Biochemist: The target is a Fido domain-containing protein from Lacticaseibacillus: MKYLSQSELITINVCLQQEANQRASIRDAKALDYIVRSAHQDVFGQQLYANATDLAIFYFVKLIKKHVFNDGNKRTAYLSFLDCLALNHITFKPDSAQRRQLAELAIHVARVDGEPQSLWNEVKAIVQEMLIK

The starting binder is a nanobody, numbered sequentially along its chain: QVQLQESGGGLVQPGGSLRLSCAASGFTFSVLLSYWVRQAPEKGLEWVSTIFYIEDITMYKDSVKGRFTVSRDNAKNTLYLQMNSLKPEDAAQYYCATILRTSGGAPEYRGQGTQVTVSS

Co-folded model of the target and the binder:
């Protein structure tokens, strides 16, 4: 399974901020390092994010919740999600309704307090339904 | 050995069109994104447009939206910038750049540029 690098995550945010006419900056470098390392995390010899879909969801939720960048965290999470799927050979080309649904999901992730299991389960269910169609 | 070669620049009247090409030679690596930047004589580098190779998501500087279109042709390993409704302020040396995905990094490669001149 292939993982996103720190350089790749920073590059995505930089490009998004250029389009927004805003300077890119890292708000929390320790959180970024944590996300990059935690993607590889295993529990008792088994990977915590065992498939590409779970890994992509990890990037989506964590980039939003940890507020890594000063701006553009939701859009960075969205592009990182798509990139992770593509990097791991999952073909997903969202239509306009799915793009809107993912944008709304990102807002929902940002508004929920903490990272309860119910949030992770909700995100996974929505994403899995999109990938099945 | 990866090399990028821009072409398609030239002299055009205001309102005219040009199509820039950026041909990659060498092995095709996993590409994260490519982008165009430009440099006018009295200015620093200015970002123009980006294409993420994931889903071909395109981005443009506000001043070129609706006039410029970035695209790619994987079969030819070529990146394009279609420039329509050109203005004098678009005159610059245009460079393409490509950022690859590698283990542990995202190395960048840049071409030598092609000149766009807009004058009546």
């Amino acid at each position: 399974m292939k993982y996103l690098s720190q350089s790749e995550l920073i590059t995505i945010n930089v490009c998004l901020q250029q389009e927004a006419n805003q300077r890119a900056s890292i708000r929390d470098a320790k959180a970024l390092d944590y996300i990059v390392r935690s993607a590889h995390q295993d529990v008792f010899g088994q990977q915590l994010y065992a498939n590409a879909t779970d890994l992509a969801i990890f990037y989506f939720v964590k980039l939003i919740k940890k507020h890594v960048f000063n701006d553009g965290n939701k859009r960075t999470a969205y592009l990182s999600f798509l990139d992770c799927l593509a990097l791991n050979h999952i073909t997903f080309k969202p239509d306009s309704a799915q793009r809107r649904q993912l944008a709304e999901l990102a807002i929902h992730v940002a508004r929920v307090d903490g990272e309860p299991q119910s949030l992770w389960n909700e995100v996974k269910a929505i994403v899995q339904e999109m990938l099945i169609k | 050995q990866v090399q990028l070669q821009e072409s398609g620049g030239g002299l055009v009247q205001p309102g005219g069109s040009l199509r820039l090409s950026c041909a990659a030679s060498g092995f095709t690596f996993s590409v994260l994104l490519s982008y165009w930047v430009r440099q006018a004589p009295e200015k620093g580098l200015e970002w123009v447009s980006t294409i993420f190779y994931i889903e071909d998501i395109t981005m443009y500087k506000d001043s070129v939206k609706g006039r410029f279109t970035v695209s790619r042709d994987n079969a030819k390993n070529t990146l394009y910038l279609q420039m329509n409704s050109l203005k004098p302020e678009d005159a610059a040396q245009y460079y393409c750049a490509t950022i690859l995905r590698t283990s542990g990094g995202a190395p960048e490669y840049r071409g030598q540029g092609t000149q766009v001149t807009v004058s009546s």

Where do they meet?

Structural biologist: On a mostly helical patch, where the target's nonpolar Ile12, Cys15, Leu79 and Leu82 lie among acidic Glu8, Glu19 and Asp83. All structures and binding outcomes here are computed, not measured. Each design modifies the baseline, the best so far, and its changes carry forward only if it ranks higher.

Biochemist: What about glycine in place of the binder's Glu55, with tyrosine in place of Met59?

Structural biologist: In CDR2, Glu55 touches target Lys93, while Met59 lies against target Cys15, Leu16 and Glu19. The pair is predicted to be severely damaging. No reliable binding arrangement emerges, and either change could be responsible.

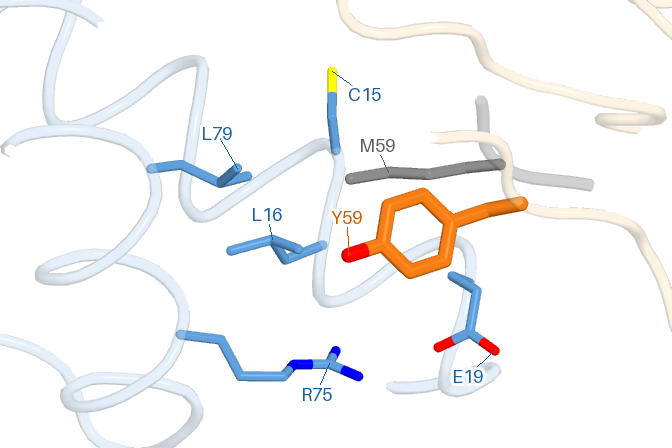
Tyrosine (orange) in place of Met59 (gray), near target Cys15, Leu16 and Glu19 (blue). Here and below, any dashes link polar atoms that lie close in one sampled model; the discussion ignores those that don't recur across predictions.

Biochemist: Isoleucine in place of Phe52, and valine in place of Arg101?

Structural biologist: Phe52, in CDR2, contacts target Ile12, Cys15 and Leu79. Arg101, in CDR3, touches target Leu87 and forms salt bridges with Glu8 and Asp83. The prediction is very damaging, with the binder's placement uncertain. Valine cannot form those bridges, which may contribute.

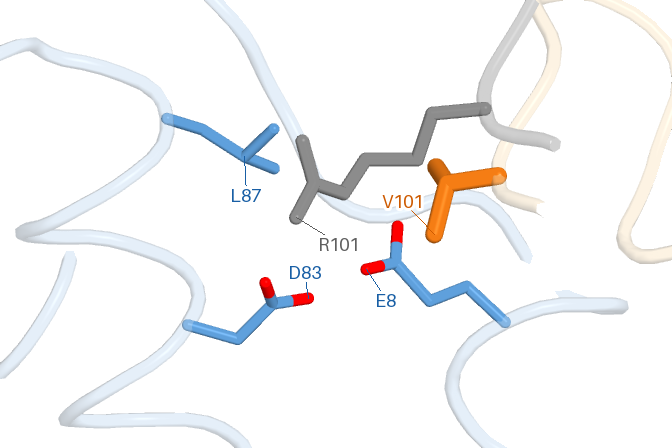
Valine in place of Arg101, near target Glu8, Asp83 and Leu87.

Biochemist: How about lysine in place of Arg101, with valine in place of Glu55?

Structural biologist: Arginine pairs with two target acids, and glutamate meets target Lys93. This is predicted to be strongly damaging, with no dependable pose. Lysine keeps the charge but may not span both acids, though valine could also matter.

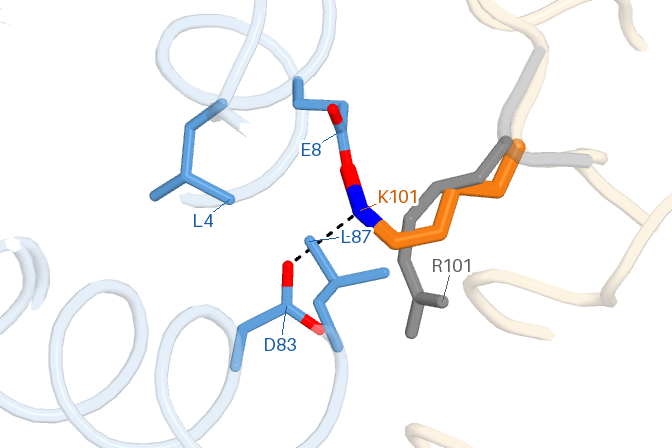
Lysine in place of Arg101, near target Glu8 and Asp83.

Biochemist: Asparagine in place of Ile99, plus serine in place of Arg101?

Structural biologist: Ile99, in CDR3, only grazes target Thr11, while Arg101 holds the salt bridges. The design is predicted to be damaging, and its placement is unclear. Serine is probably too short to reach the acids.

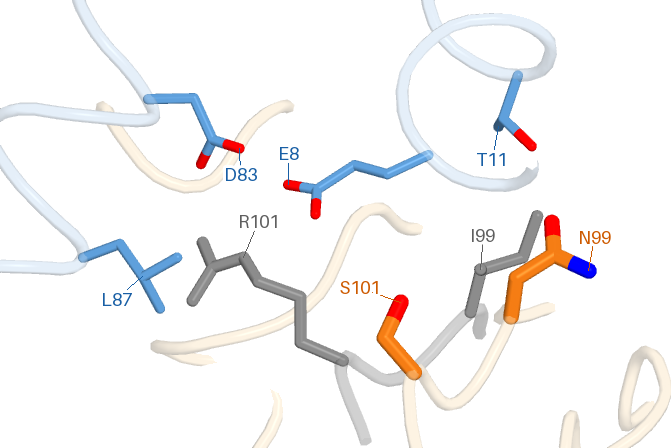
Serine in place of Arg101 and asparagine in place of Ile99, overlaid on the earlier pose near target Glu8, Thr11 and Asp83.

Biochemist: What does histidine in place of Leu32 do?

Structural biologist: Leu32, in CDR1, rests against target Glu8 and Thr11. This single change is predicted to be highly damaging. No clear pose remains, suggesting that a polar ring substitutes poorly for nonpolar packing.

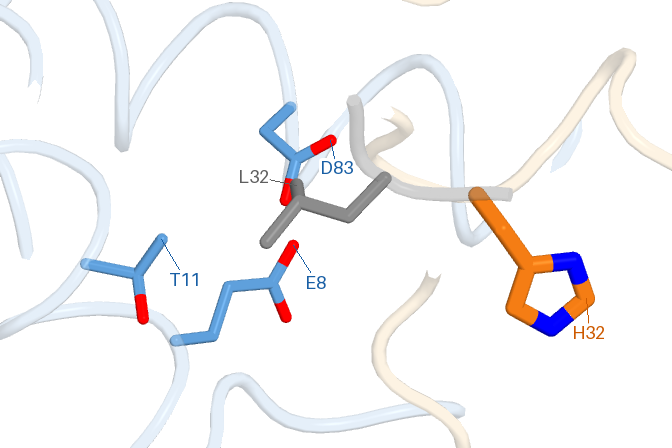
Histidine in place of Leu32, near target Glu8 and Thr11.

Biochemist: And lysine in place of Leu32?

Structural biologist: It replaces the same leucine beside target Glu8 and Thr11, and is predicted to be damaging, though less so than histidine. The pose is unresolved, but nearby acids might partly compensate for introducing a positive charge.

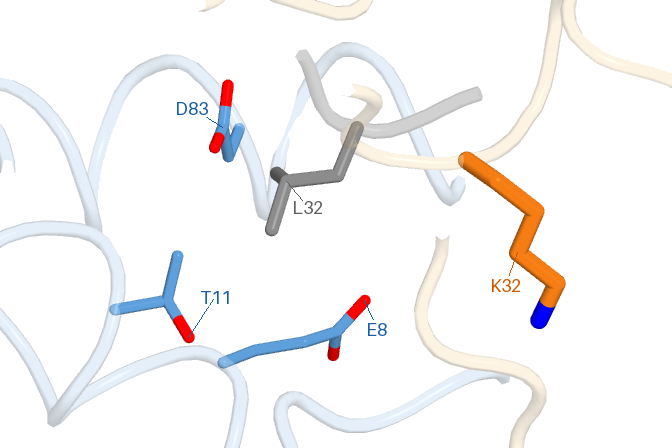
Lysine in place of Leu32, near target Glu8, Thr11 and Asp83.

Biochemist: Tyrosine in place of Met59, with valine in place of Ile99?

Structural biologist: Methionine covers target Cys15, Leu16 and Glu19, and isoleucine brushes Thr11. The computed effect is damaging, without a trustworthy pose. A rigid ring may fit that helix less well than flexible methionine.

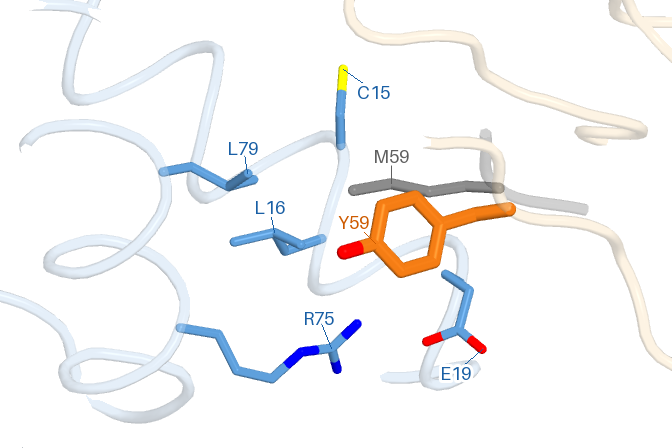
Tyrosine in place of Met59, near target Cys15, Leu16 and Glu19.

Biochemist: Suppose tyrosine in place of Met59 comes with valine in place of Ile54.

Structural biologist: Met59 has those same partners, and Ile54, in CDR2, contacts target Leu82, Asp83 and Ala86. Together the changes are predicted to be severely damaging. The binder finds no settled position, perhaps because two packing spots are disturbed at once.

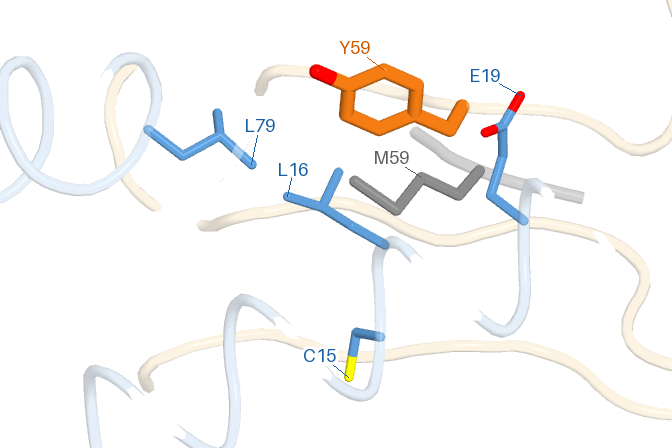
Tyrosine in place of Met59, near target Cys15, Glu19 and Leu79.

Biochemist: Glycine in place of Thr102, and leucine in place of Ala106?

Structural biologist: Both are in CDR3, where Thr102 has no persistent contact and Ala106 skims target Ser7 and Glu8. This design is predicted to be advantageous and becomes the baseline. Leu106 settles against target Ser7, Glu8 and Thr11, while Gly102 has no lasting partner. Leucine's longer reach plausibly helps, although glycine could also reshape the loop.

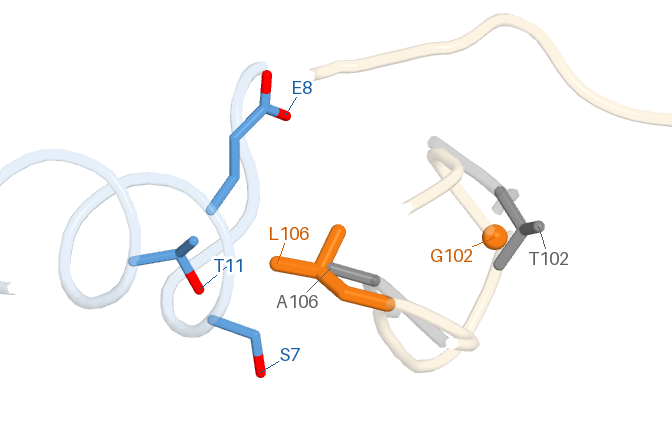
Leucine in place of Ala106 and glycine in place of Thr102, with target Ser7, Glu8 and Thr11.

Biochemist: Asparagine in place of Leu32, plus isoleucine in place of Thr58?

Structural biologist: Leu32 now leans on target Glu8, and Thr58, in CDR2, just reaches target Glu19. The pair is predicted to be very damaging, leaving no credible pose. That fits position 32 disfavoring polar side chains, without excluding an effect of isoleucine.

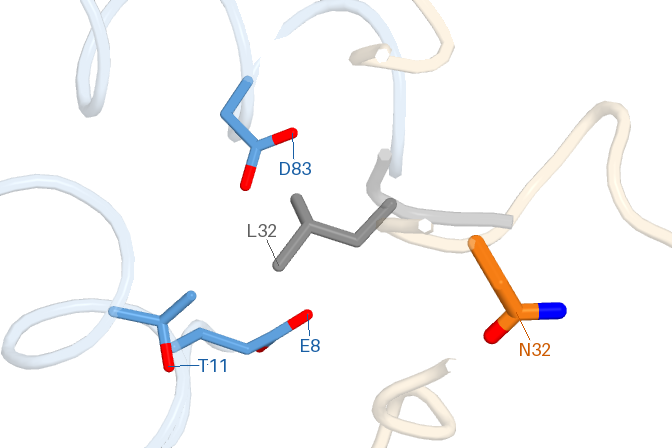
Asparagine in place of Leu32, near target Glu8 and Thr11.

Biochemist: What about aspartate in place of Met59 and glutamine in place of Arg101?

Structural biologist: Methionine still covers target Cys15, Leu16 and Glu19, and arginine bridges Glu8 and Asp83. A strongly damaging effect is predicted, with the placement undetermined. Adding negative charge while removing positive charge probably suits this acidic surface poorly.

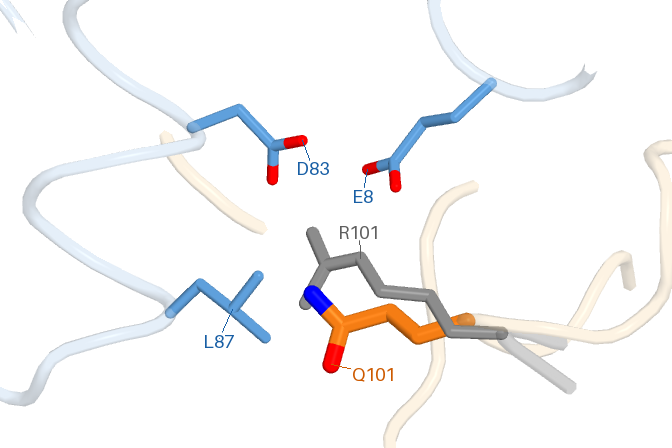
Glutamine in place of Arg101, overlaid on the earlier pose near target Glu8 and Asp83.

Biochemist: Leucine in place of Phe52?

Structural biologist: The ring sits against target Ile12, Cys15 and Leu79. Replacing it is predicted to be advantageous, so Leu52 joins the baseline. It keeps only Cys15, but the binder shifts: its Ile54 gains target Ile12 and Leu79, and its Leu32 gains target Thr11. Some contacts with target Leu16, Glu19 and Lys93 disappear. The smaller side chain may let its neighbors seat better.

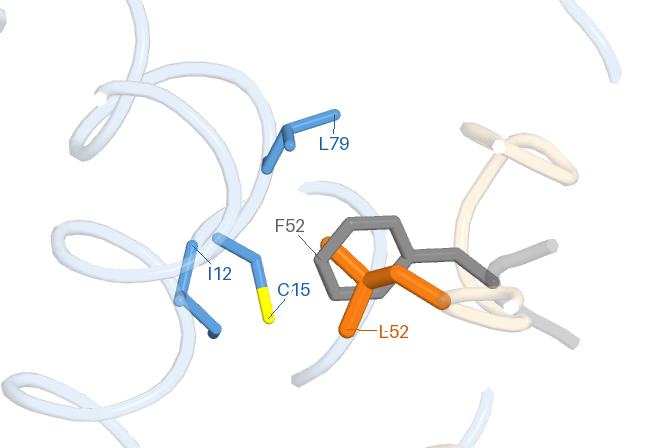
Leucine in place of Phe52, near target Ile12, Cys15 and Leu79.

Biochemist: Asparagine in place of Ile54?

Structural biologist: Ile54 now touches target Ile12, Leu79, Leu82 and Asp83. The change is predicted to be severely damaging, and no convincing pose forms. An amide probably lacks hydrogen-bond partners in this largely oily patch.

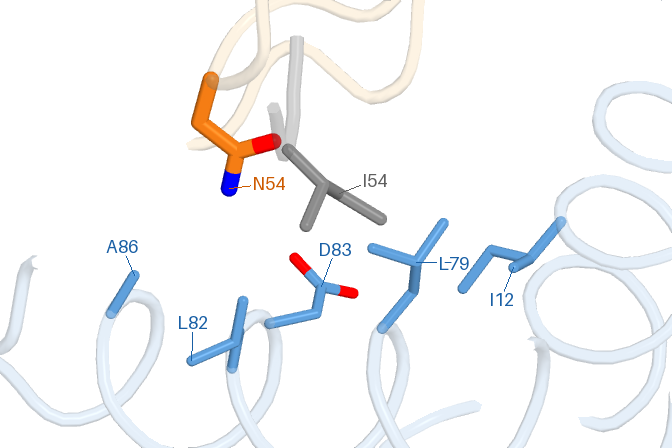
Asparagine in place of Ile54, overlaid on the earlier pose near target Ile12, Leu79 and Leu82.

Biochemist: Glutamate in place of Leu52, with alanine in place of Glu55?

Structural biologist: Leu52 touches target Cys15. Glu55 now lies along target Tyr78, Leu79 and Leu82, hydrogen-bonding to that tyrosine and forming a salt bridge with target Arg99. The design is predicted to be highly damaging. In a shifted pose, Ala55 keeps only target Leu82, and Glu52 meets target Leu79 close to Asp83. Repulsion between the acids is a likely contributor.

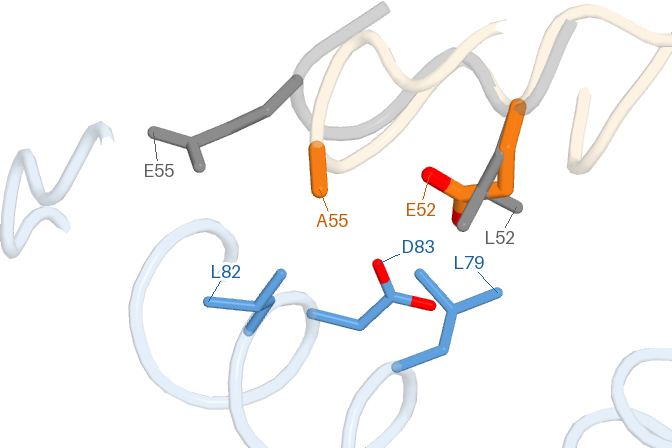
Alanine in place of Glu55 and glutamate in place of Leu52, with the old binder overlaid on the new pose near target Leu79, Leu82 and Asp83.

Biochemist: Valine in place of Ile54, and proline in place of Leu106?

Structural biologist: Isoleucine contacts target Ile12, Leu79, Leu82 and Asp83, while leucine meets Ser7 and Glu8. This is predicted to be very damaging. Val54 loses target Ile12 and Leu79, and Pro106 makes no sustained contact, so lost packing at either position could explain it.

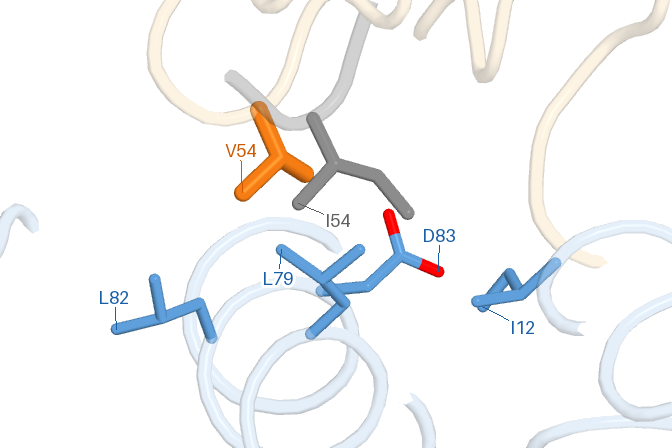
Valine in place of Ile54, with target Ile12, Leu79, Leu82 and Asp83.

Biochemist: Phenylalanine in place of Leu52, plus tyrosine in place of Met59?

Structural biologist: Both current residues touch target Cys15, and methionine also reaches Gln18 and Glu19. The predicted result is strongly damaging. The pose shifts, with Phe52 reclaiming target Ile12 and Leu79 from the binder's Ile54, while Tyr59 contacts target Leu16 and Glu19. Undoing the favorable leucine probably compounds a poor tyrosine fit.

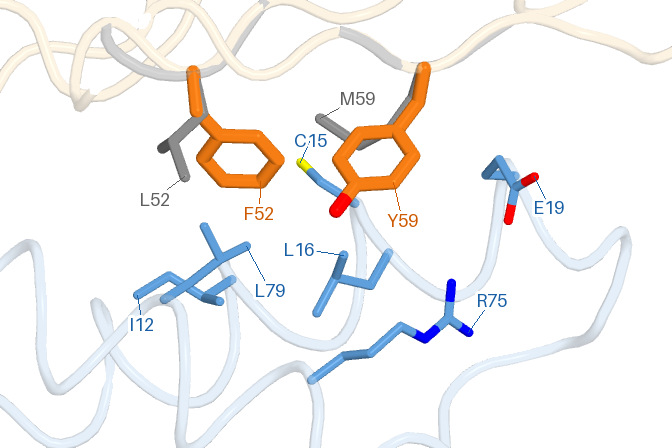
Tyrosine in place of Met59 and phenylalanine in place of Leu52, with the old binder overlaid on the new pose near target Ile12, Cys15 and Glu19.

Biochemist: Phenylalanine in place of Leu32, with alanine in place of Glu55?

Structural biologist: Leucine rests on target Glu8 and Thr11, while glutamate engages target Tyr78, Leu79, Leu82 and Arg99. The pair is predicted to be advantageous and enters the baseline. Phe32 adds target Ile12, whereas Ala55 makes only glancing contacts. The binder shifts, and its Trp47 and Tyr60 backbone gain target Glu19. Broader nonpolar packing may outweigh the lost contacts, but neither change is isolated.

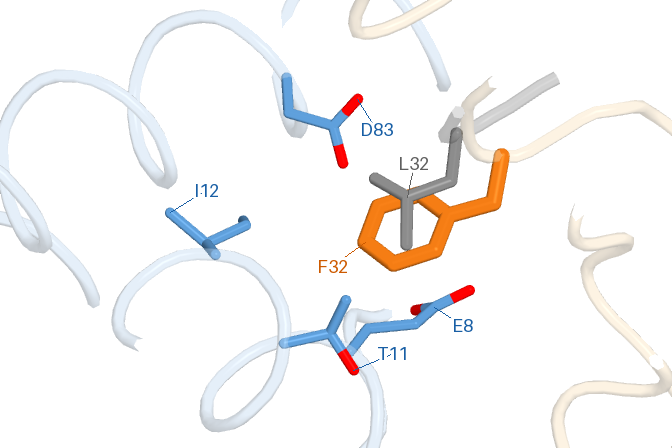
Phenylalanine in place of Leu32, near target Glu8, Thr11 and Ile12.

Biochemist: Which design is best overall?

Structural biologist: That one, carrying Phe32, Leu52, Ala55, Gly102 and Leu106. Against the start, the combination is predicted to be strongly advantageous, with a confidently modelled interface: QVQLQESGGGLVQPGGSLRLSCAASGFTFSVFLSYWVRQAPEKGLEWVSTILYIADITMYKDSVKGRFTVSRDNAKNTLYLQMNSLKPEDAAQYYCATILRGSGGLPEYRGQGTQVTVSS

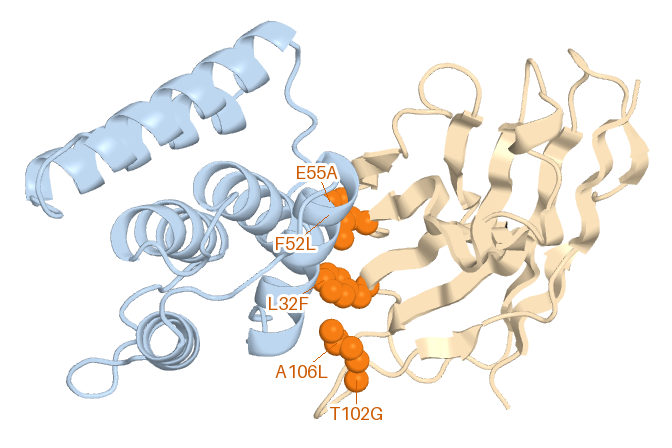
The final complex, with the target pale blue, the binder pale orange and side chains differing from the start as orange spheres.

Biochemist: So what does this target want from a binder?

Structural biologist: The predictions favor nonpolar packing supported by complementary charges. The binder's Phe32 and Leu106 cover the helix around target Glu8, its Ile54 meets target Ala86, and its Ile57 meets target Leu79 and Leu82. Flexible Met59 lies over target Cys15, Leu16 and Glu19. At binder position 52, leucine is favored over phenylalanine, apparently for how it lets other residues sit.

Among polar contacts, binder Arg101 bridges target Glu8 and Asp83, and binder Asp56 pairs with target Lys93. The framework contributes too: Trp47 hydrogen-bonds to target Gln18, while Lys65 and the Tyr60 backbone hold target Glu19.

The predictions disfavor polar side chains at binder positions 32 and 54. From paired changes only, they also argue against replacing Arg101, acids at 52 or 59, tyrosine at 59 and proline at 106.